# A nanobody against a bacterial Fic family protein

The target is a bacterial Fic family protein: MREIIYITPEQAKVTHAKTIEYSGGGTLEELDFGRLQSVLYNIQNDDWYPTFVDKLTHLFFCTCQFHCFADGNKRLAITLSTLFLLQNGYLGIAQNFLARWK

The starting nanobody, numbered sequentially rather than by an antibody scheme: QVQLQESGGGLVQAGGSLRLSCAASGSISGFFWMGWYRQAPGKQREFVAISVGEYPEYAGSVKGRFTISRDNAKNTVYLQMNSLEPEDTAVYYCNVWTFEGFYWGQGTQVTVSA

Folding the sequences together gives this model.
Amino acid sequence: MREIIYITPEQAKVTHAKTIEYSGGGTLEELDFGRLQSVLYNIQNDDWYPTFVDKLTHLFFCTCQFHCFADGNKRLAITLSTLFLLQNGYLGIAQNFLARWK
Amino acid sequence: QVQLQESGGGLVQAGGSLRLSCAASGSISGFFWMGWYRQAPGKQREFVAISVGEYPEYAGSVKGRFTISRDNAKNTVYLQMNSLEPEDTAVYYCNVWTFEGFYWGQGTQVTVSA
């Protein structure tokens, strides 16, 4: 099994900031960043999330639904999922994910 | 449209070092993610390193030996490769992605002899 390369909380924060900048502004306000931090930690647990797809699905769903930031959560979910895919070698799938932005 | 120009590949003895460069040009509005991938003969293209803003991440096989860095004034990303091993032999590809798409260089060959 390949070693999975996980997204760090720092990467998630700067990715959110870029999402807001690209979208033409908005607020960087964090409503509950701890939820995202917990998701980033919890998906590393193979007993709870045994496959890469289980981990990716949970990351995407929670980032989209839990409103860790005031703005940009849906786009962030897509972008973090793209990053997770790219870091783990799923290049074609990552490109398809990112295309949903457009 | 983004164009990428890689350089710095070559032949090196095991234990040696190389520094790869990738200069990005074109309409680079807000690009943020720059990285390196490699493809050895008969293998799939694999992740090497990425810079997410100033926060790097590395494949486990290169961590501690390779360092990714960037020069935003020159729109250039670098990969410093130290303690090279024959297993590092591959074509190395620069990658830039933005919210508008993915852009790849043509690759630069790195060959590490025993």
């Amino acid at each position: 099994m390949r070693e999975i390369i996980y997204i760090t909380p720092e990467q998630a924060k700067v990715t959110h900031a870029k999402t807001i900048e690209y979208s033409g502004g908005g607020t960087l306000e964090e409503l509950d960043f701890g939820r995202l931090q917990s998701v980033l930690y919890n998906i590393q647990n193979d007993d709870w999330y045994p496959t890469f797809v289980d981990k990716l699905t949970h990351l995407f769903f929670c980032t989209c639904q839990f409103h860790c930031f005031a703005d940009g959560n849906k786009r962030l979910a897509i972008t973090l999922s793209t990053l997770f895919l790219l870091q783990n070698g799923y290049l074609g799938i990552a490109q398809n994910f990112l295309a949903r932005w457009k | 449209q983004v164009q990428l120009q890689e350089s710095g590949g070559g032949l090196v003895q095991a234990g040696g070092s190389l520094r790869l460069s990738c200069a990005a040009s074109g309409s680079i509005s807000g690009f943020f993610w720059m990285g390196w991938y490699r493809q050895a003969p008969g293998k799939q293209r694999e992740f090497v390193a990425i810079s997410v803003g100033e926060y790097p991440e590395y494949a486990g096989s290169v961590k501690g030996r390779f360092t990714i860095s960037r020069d935003n004034a020159k729109n250039t990303v670098y990969l410093q490769m130290n303690s090279l091993e024959p297993e590092d032999t591959a074509v190395y590809y620069c990658n830039v992605w933005t919210f508008e798409g993915f852009y790849w260089g043509q690759g630069t060959q790195v060959t590490v002899s025993a």

All structures and binding outcomes here are computed predictions, with no experiment behind them.

## The three loops against the target's helices

The first design is F32L/V52N/F102L. In the starting template, Phe32 rests on the target's Val14 and Lys18, Val52 on its Gln11 and Leu83, and Phe102 on its Thr82, Leu86, Ala94, Gln95 and Leu98. As long as these mutations are included, the binder is predicted to underperform the template. Leu32 shifts toward target Tyr22, Asn52 meets only Val14, and Leu102 loses just Thr82. Giving up a nonpolar contact with Leu83 is one plausible cost.

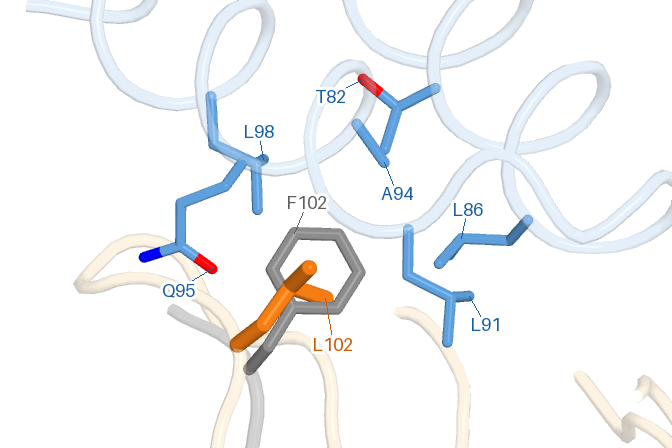
F102L beside target Leu86, Ala94 and Leu98, with the old side chain gray, the new one orange and target residues blue. Each close-up shows one of several predicted models, with close polar atoms joined by dashes; the text follows the consensus of the predictions, so the two can differ.

V52Y/T98I/E100W changes Val52, along with Thr98, which grazes target Leu98, and Glu100, which hydrogen-bonds to target Tyr22. Once these are in the sequence, predicted affinity is lower. Tyr52 hydrogen-bonds to the target's Gln11 but leaves Leu83, Ile98 finds no steady partner, and Trp100 turns to the target's C-terminal residues. Binder Trp33 and Ile50 also lose contacts, so the added bulk may disturb the fit.

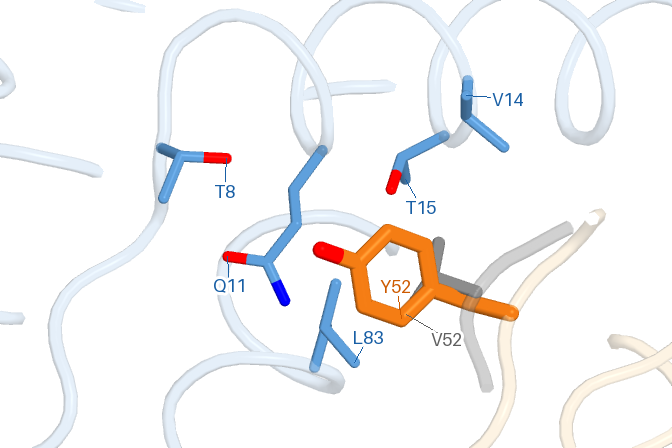
V52Y near target Gln11, Val14 and Leu83.

F32L/Y55R replaces Phe32 together with Tyr55, whose ring lies on target Glu10 and Val14. Taken alone, this variant may well bind less tightly than the template, according to the prediction. Leu32 touches the target's Lys18 and Thr79, and Arg55 forms a salt bridge with Glu10. Both let go of Val14, and the charge pair may not repay that lost packing.

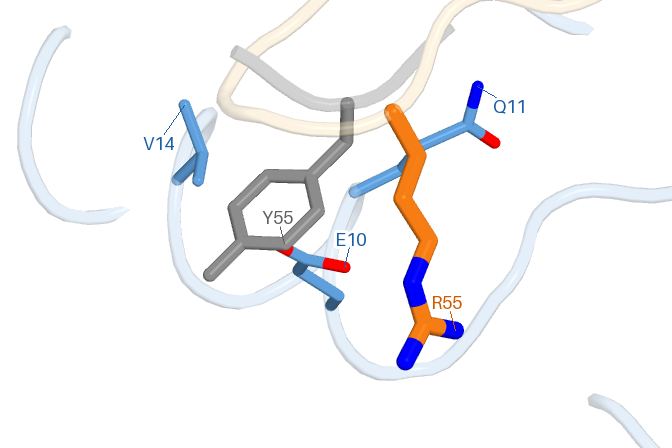
Y55R near target Glu10, Gln11 and Val14.

In Y58T/A59I/W97F, the first two residues replaced only brush target Ile5, while Trp97 spans the target's Thr79, Thr82, Leu83, Leu86 and Leu98. With these included, the binder is expected to fall short of the template. Thr58 hydrogen-bonds to target Gln11 and Gln87, Ile59 has no steady contact, and Phe97 misses Leu83. Binder Tyr55 and Glu57 lose their contacts with Glu10 and Ile5, so the trouble could lie in a shifted CDR2.

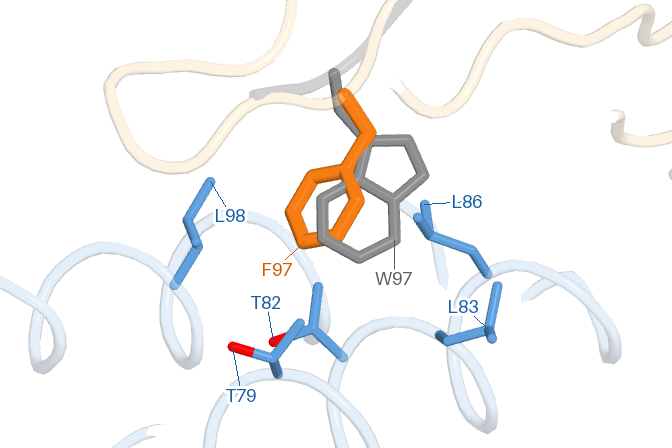
W97F against target Thr79, Thr82, Leu83, Leu86 and Leu98.

## CDR3 and the patch around target Leu86

G30T/F102I alters Gly30, whose backbone hydrogen-bonds to target Lys18, and Phe102, on the patch around target Leu86 and Leu98. Once both are in, computed affinity is higher, and this design becomes the template. Thr30 only skims Lys18, Ile102 keeps all the ring's partners except Thr82, and binder Tyr55 gains a backbone hydrogen bond to target Gln11. An aliphatic side chain seems adequate here, but Leu102 made the same contacts in a lower-ranked design, so neither mutation can be given the credit.

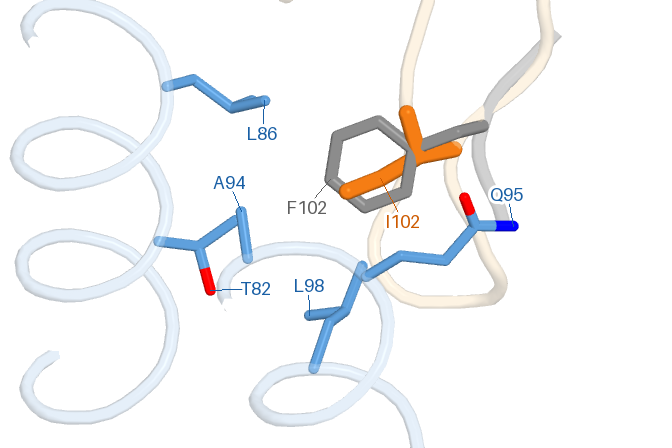
F102I against target Leu86, Ala94, Gln95 and Leu98.

I50T/W97I replaces Ile50, which leans on target Gln87, and Trp97, now covering the target's Thr79, Thr82, Leu83 and Leu86. On its own, this variant is predicted to bind less tightly than the template. Thr50 makes only glancing contacts, and Ile97 holds the two leucines but neither threonine. Binder Ile102 picks up Thr82, yet isoleucine at 97 probably covers too little of a surface that an aromatic ring can span.

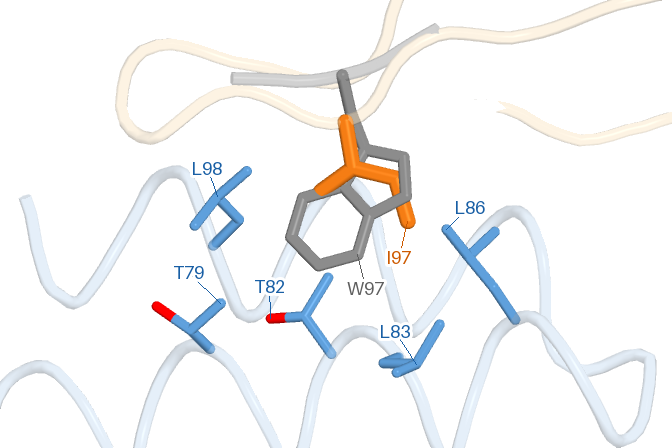
W97I among target Thr79, Thr82, Leu83 and Leu86.

## CDR2 and the target's Glu10 to Tyr22 stretch

V52D/Y55R/E100D takes on Val52, between target Gln11 and Leu83, Tyr55, on target Glu10 and Val14, and Glu100, bonded to target Tyr22. As long as these are present, the binder is modelled to trail the template. Asp52 moves to the target's Val14 and makes a backbone hydrogen bond with Lys18, Arg55 retains only Glu10, and Asp100 hardly reaches Tyr22. A carboxylate is probably a poor substitute for valine beside Leu83.

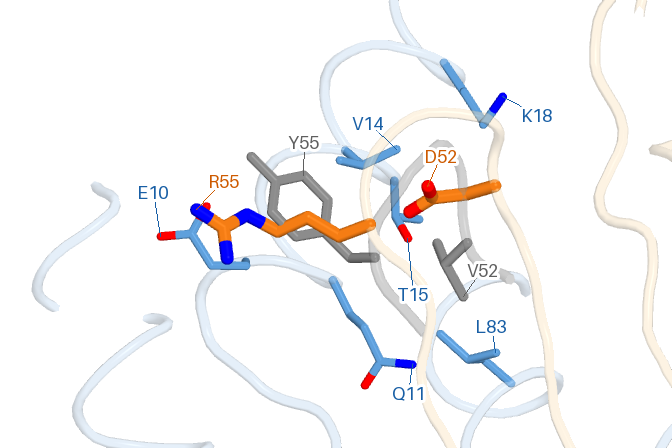
V52D and Y55R near target Glu10, Gln11, Val14, Lys18 and Leu83.

V52T/Y55W/Y58W changes the same Val52 and Tyr55, plus Tyr58, which just reaches target Ile5. With all three in the sequence, predicted affinity is much lower. Thr52 merely grazes the target's Lys18, Trp55 keeps only Val14, Trp58 lands on Gln11, and binder Ile50 comes off Gln87. The binder sits differently, perhaps because CDR2 cannot accommodate two indoles in its old position.

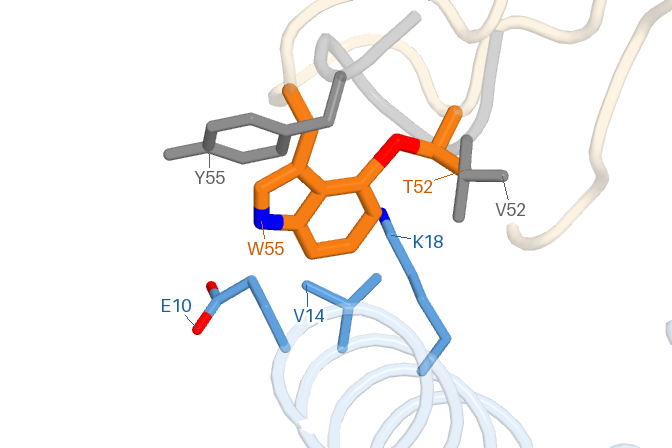
Y55W and V52T near target Glu10, Val14 and Lys18, with the old binder laid onto the new pose.

Y55R/E100D leaves Val52 in place, changing Tyr55, with its backbone bond to target Gln11, and Glu100, the partner of target Tyr22. By itself, this variant is expected to bind more weakly than the template. Asp100 preserves the Tyr22 hydrogen bond, whereas Arg55 touches Glu10 but loses Val14 and the Gln11 bond. That makes position 55 the likelier cause.

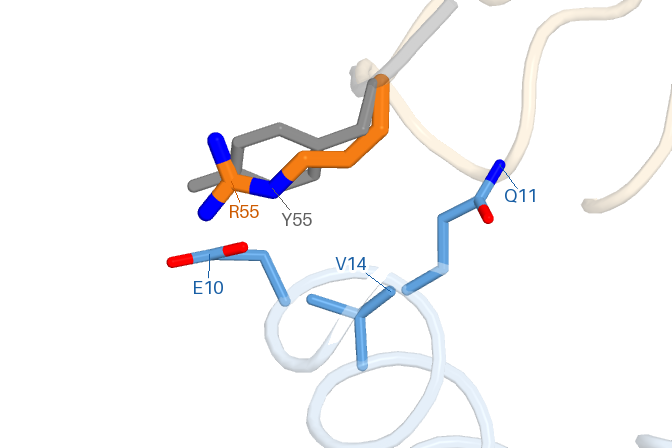
Y55R beside target Glu10, Gln11 and Val14.

I50E/F99I replaces Ile50, on target Gln87, and Phe99, which lies across the target's Lys18, Thr19, Tyr22 and Thr79. As long as this pair is included, the binder is predicted to underperform the template by a wide margin. The complex cannot be placed reliably, so there are no new contacts to read. Burying a charge at 50 or removing the ring at 99 could each be responsible.

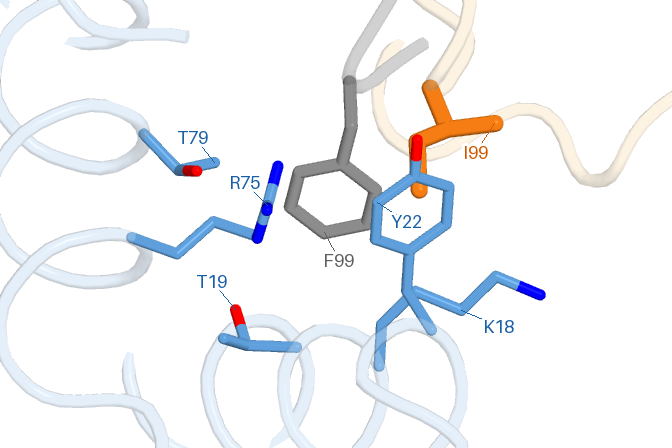
F99I near target Lys18, Thr19, Tyr22 and Thr79, with the variant laid onto the earlier design's pose.

## The surface around target Thr79 and the CDR2 rim

W33S/W97F/E100D changes Trp33, on target Thr15 and Thr79, its neighbour Trp97, on the helix running from target Thr79 to Leu86, and Glu100, bonded to target Tyr22. Once these are in, computed affinity rises, and this design is the new template. Ser33 makes only light contact, Phe97 keeps the tryptophan's partners and adds target Leu98, and Asp100 forms a backbone hydrogen bond with target Lys102. Both W97F and E100D appeared in lower-ranked designs, so context may matter: removing Trp33 could give the phenyl ring room to settle.

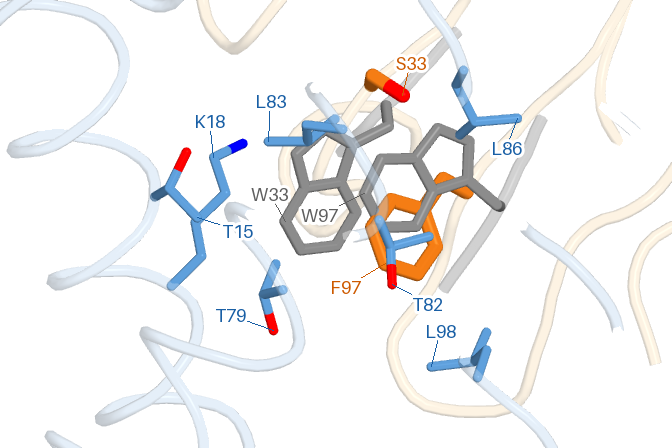
W97F and W33S near target Thr15, Thr79, Leu83, Leu86 and Leu98.

V52D/G53D puts carboxylates in place of Val52, still on target Gln11 and Leu83, and Gly53, which skims target Val14. Taken alone, this variant is predicted to bind far less tightly than the template. Asp53 makes a salt bridge with the target's Lys18, but Asp52 abandons both partners for Val14, and binder Tyr55 loses its Gln11 bond. Every replacement for Val52 has lost Leu83, which suggests that this nonpolar contact matters.

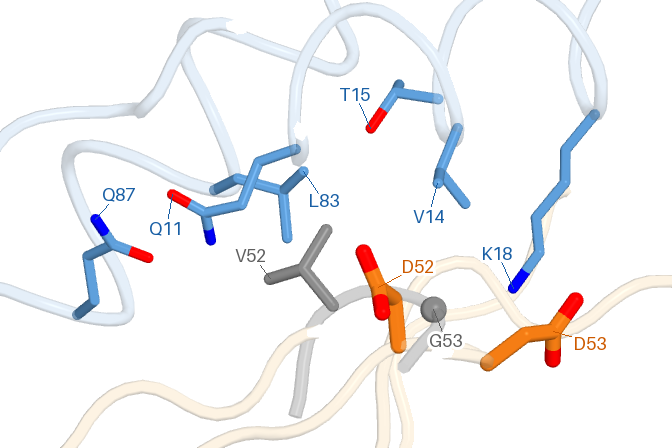
V52D and G53D near target Gln11, Val14, Lys18 and Leu83.

E54G/Y55R pairs Glu54, which has no steady target contact, with Tyr55, on target Glu10 and Val14. With these included, the binder is expected to lag behind the template. Gly54 also stays clear of the target, while Arg55 lies along Glu10 and Gln11 without Val14 or the backbone bond. The missing ring is a plausible cost, though glycine could also loosen the loop.

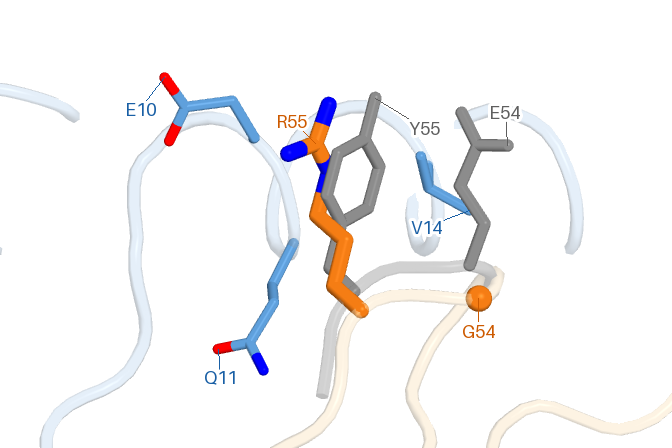
Y55R and E54G near target Glu10, Gln11 and Val14.

E57Y/N95D changes Glu57, which rests on target Ile5, and Asn95, which lightly touches target Leu86. Once both are in the sequence, predicted affinity drops sharply. No dependable binding geometry emerges, so contacts cannot explain the result. A charge next to the hydrophobic Leu86 patch is one suspect, and extra bulk beside Ile5 is another.

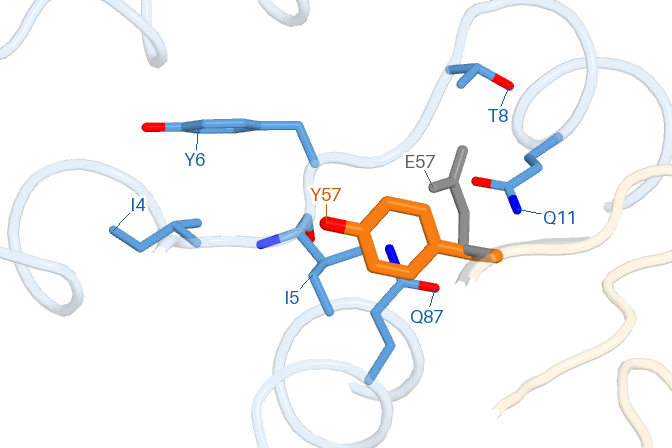
E57Y near target Ile5, Gln11 and Gln87, with the variant laid onto the earlier design's pose.

## CDR1 and target Lys18

F32V/G53D/Y55R replaces Phe32, now on the target's Lys18, Thr19 and Thr79, along with Gly53 and Tyr55, both at target Val14. On its own, this variant may well bind about as tightly as the template, by prediction, and it is not carried forward. Val32 keeps only Thr79, Asp53 rests on Val14, and Arg55 on Glu10 and Gln11. Binder Phe99 spreads onto Lys18, Thr19 and Thr79, which may offset what the two lost rings supplied.

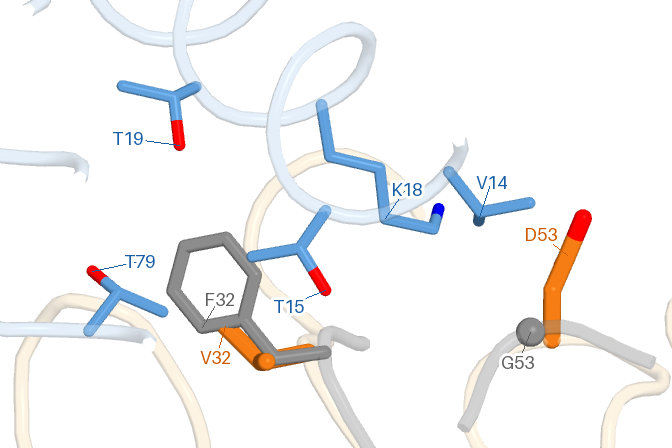
F32V and G53D near target Val14, Lys18, Thr19 and Thr79.

F31I/G53D/Y55R combines those two CDR2 mutations with a change at Phe31, whose backbone hydrogen-bonds to target Lys18. As long as all three are included, the binder is modelled to underperform the template. Asp53 forms a salt bridge with Lys18 and Arg55 touches target Glu10 and Val14, but the backbone bonds at 31 and 55 are gone. The comparison with the previous design points to CDR1, where isoleucine may alter the loop's shape.

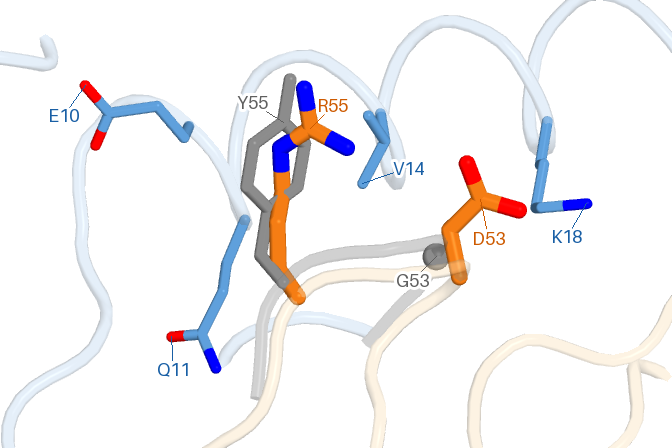
Y55R and G53D near target Glu10, Gln11, Val14 and Lys18.

F32V/E54G changes Phe32, on target Lys18, Thr19 and Thr79, and the unengaged Glu54. Once these are in, predicted affinity is essentially unchanged, and the template stays. Val32 touches the target's Thr79 and Leu83, Gly54 makes no steady contact, and binder Phe99 takes over Lys18 and Thr19. The two phenylalanines seem able to cover some of the same surface.

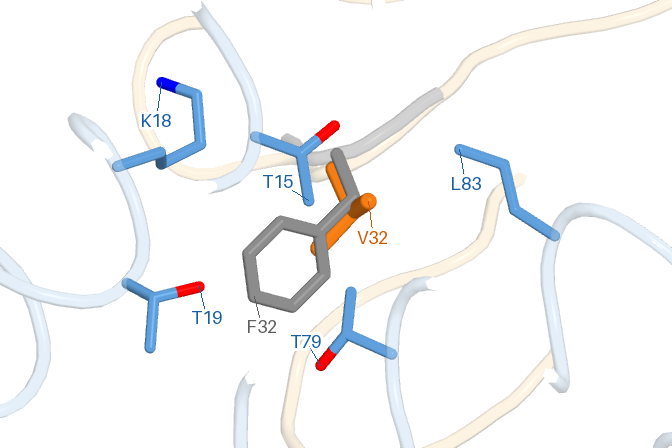
F32V near target Lys18, Thr19, Thr79 and Leu83.

## What the target wants from a binder

The best design carries G30T/W33S/W97F/E100D/F102I: QVQLQESGGGLVQAGGSLRLSCAASGSISTFFSMGWYRQAPGKQREFVAISVGEYPEYAGSVKGRFTISRDNAKNTVYLQMNSLEPEDTAVYYCNVFTFDGIYWGQGTQVTVSA

It is predicted to bind far better than the starting nanobody, although its modelled interface is only moderately confident.

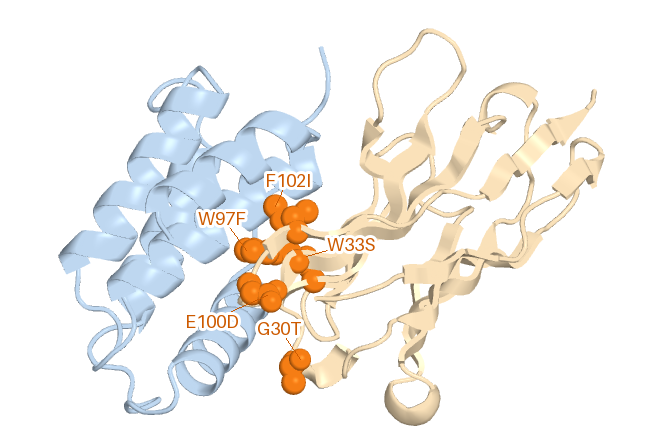
The final complex, with the target pale blue, the binder pale orange and side chains that differ from the start as orange spheres.

The predictions favor nonpolar coverage of the target's Thr79, Thr82, Leu83, Leu86 and Leu98. That means an aromatic ring at binder position 97, best as phenylalanine alongside a small residue at 33, and a hydrophobe such as isoleucine at 102. The binder's framework extends this surface, with Tyr37, Arg45 and Trp104 on target Leu91 and Phe47 on target Ile5 and Gln87, though none of these was varied.

In CDR2, the predictions favor keeping Ile50 on target Gln87, Val52 on Gln11 and Leu83, and Tyr55 on Glu10 and Val14. Around target Lys18 and Tyr22, they favor CDR1 backbone hydrogen bonds and binder Phe99. Positions 32 and 54 look more forgiving, and aspartate is acceptable at 100.

The things to avoid are polar or bulky replacements for Val52, extra tryptophans in CDR2, and probably acids at 50 or 95. Trading packing for salt bridges with target Glu10 or Lys18 brings no predicted gain. Since every design changes several residues at once, these single-position preferences remain inferences.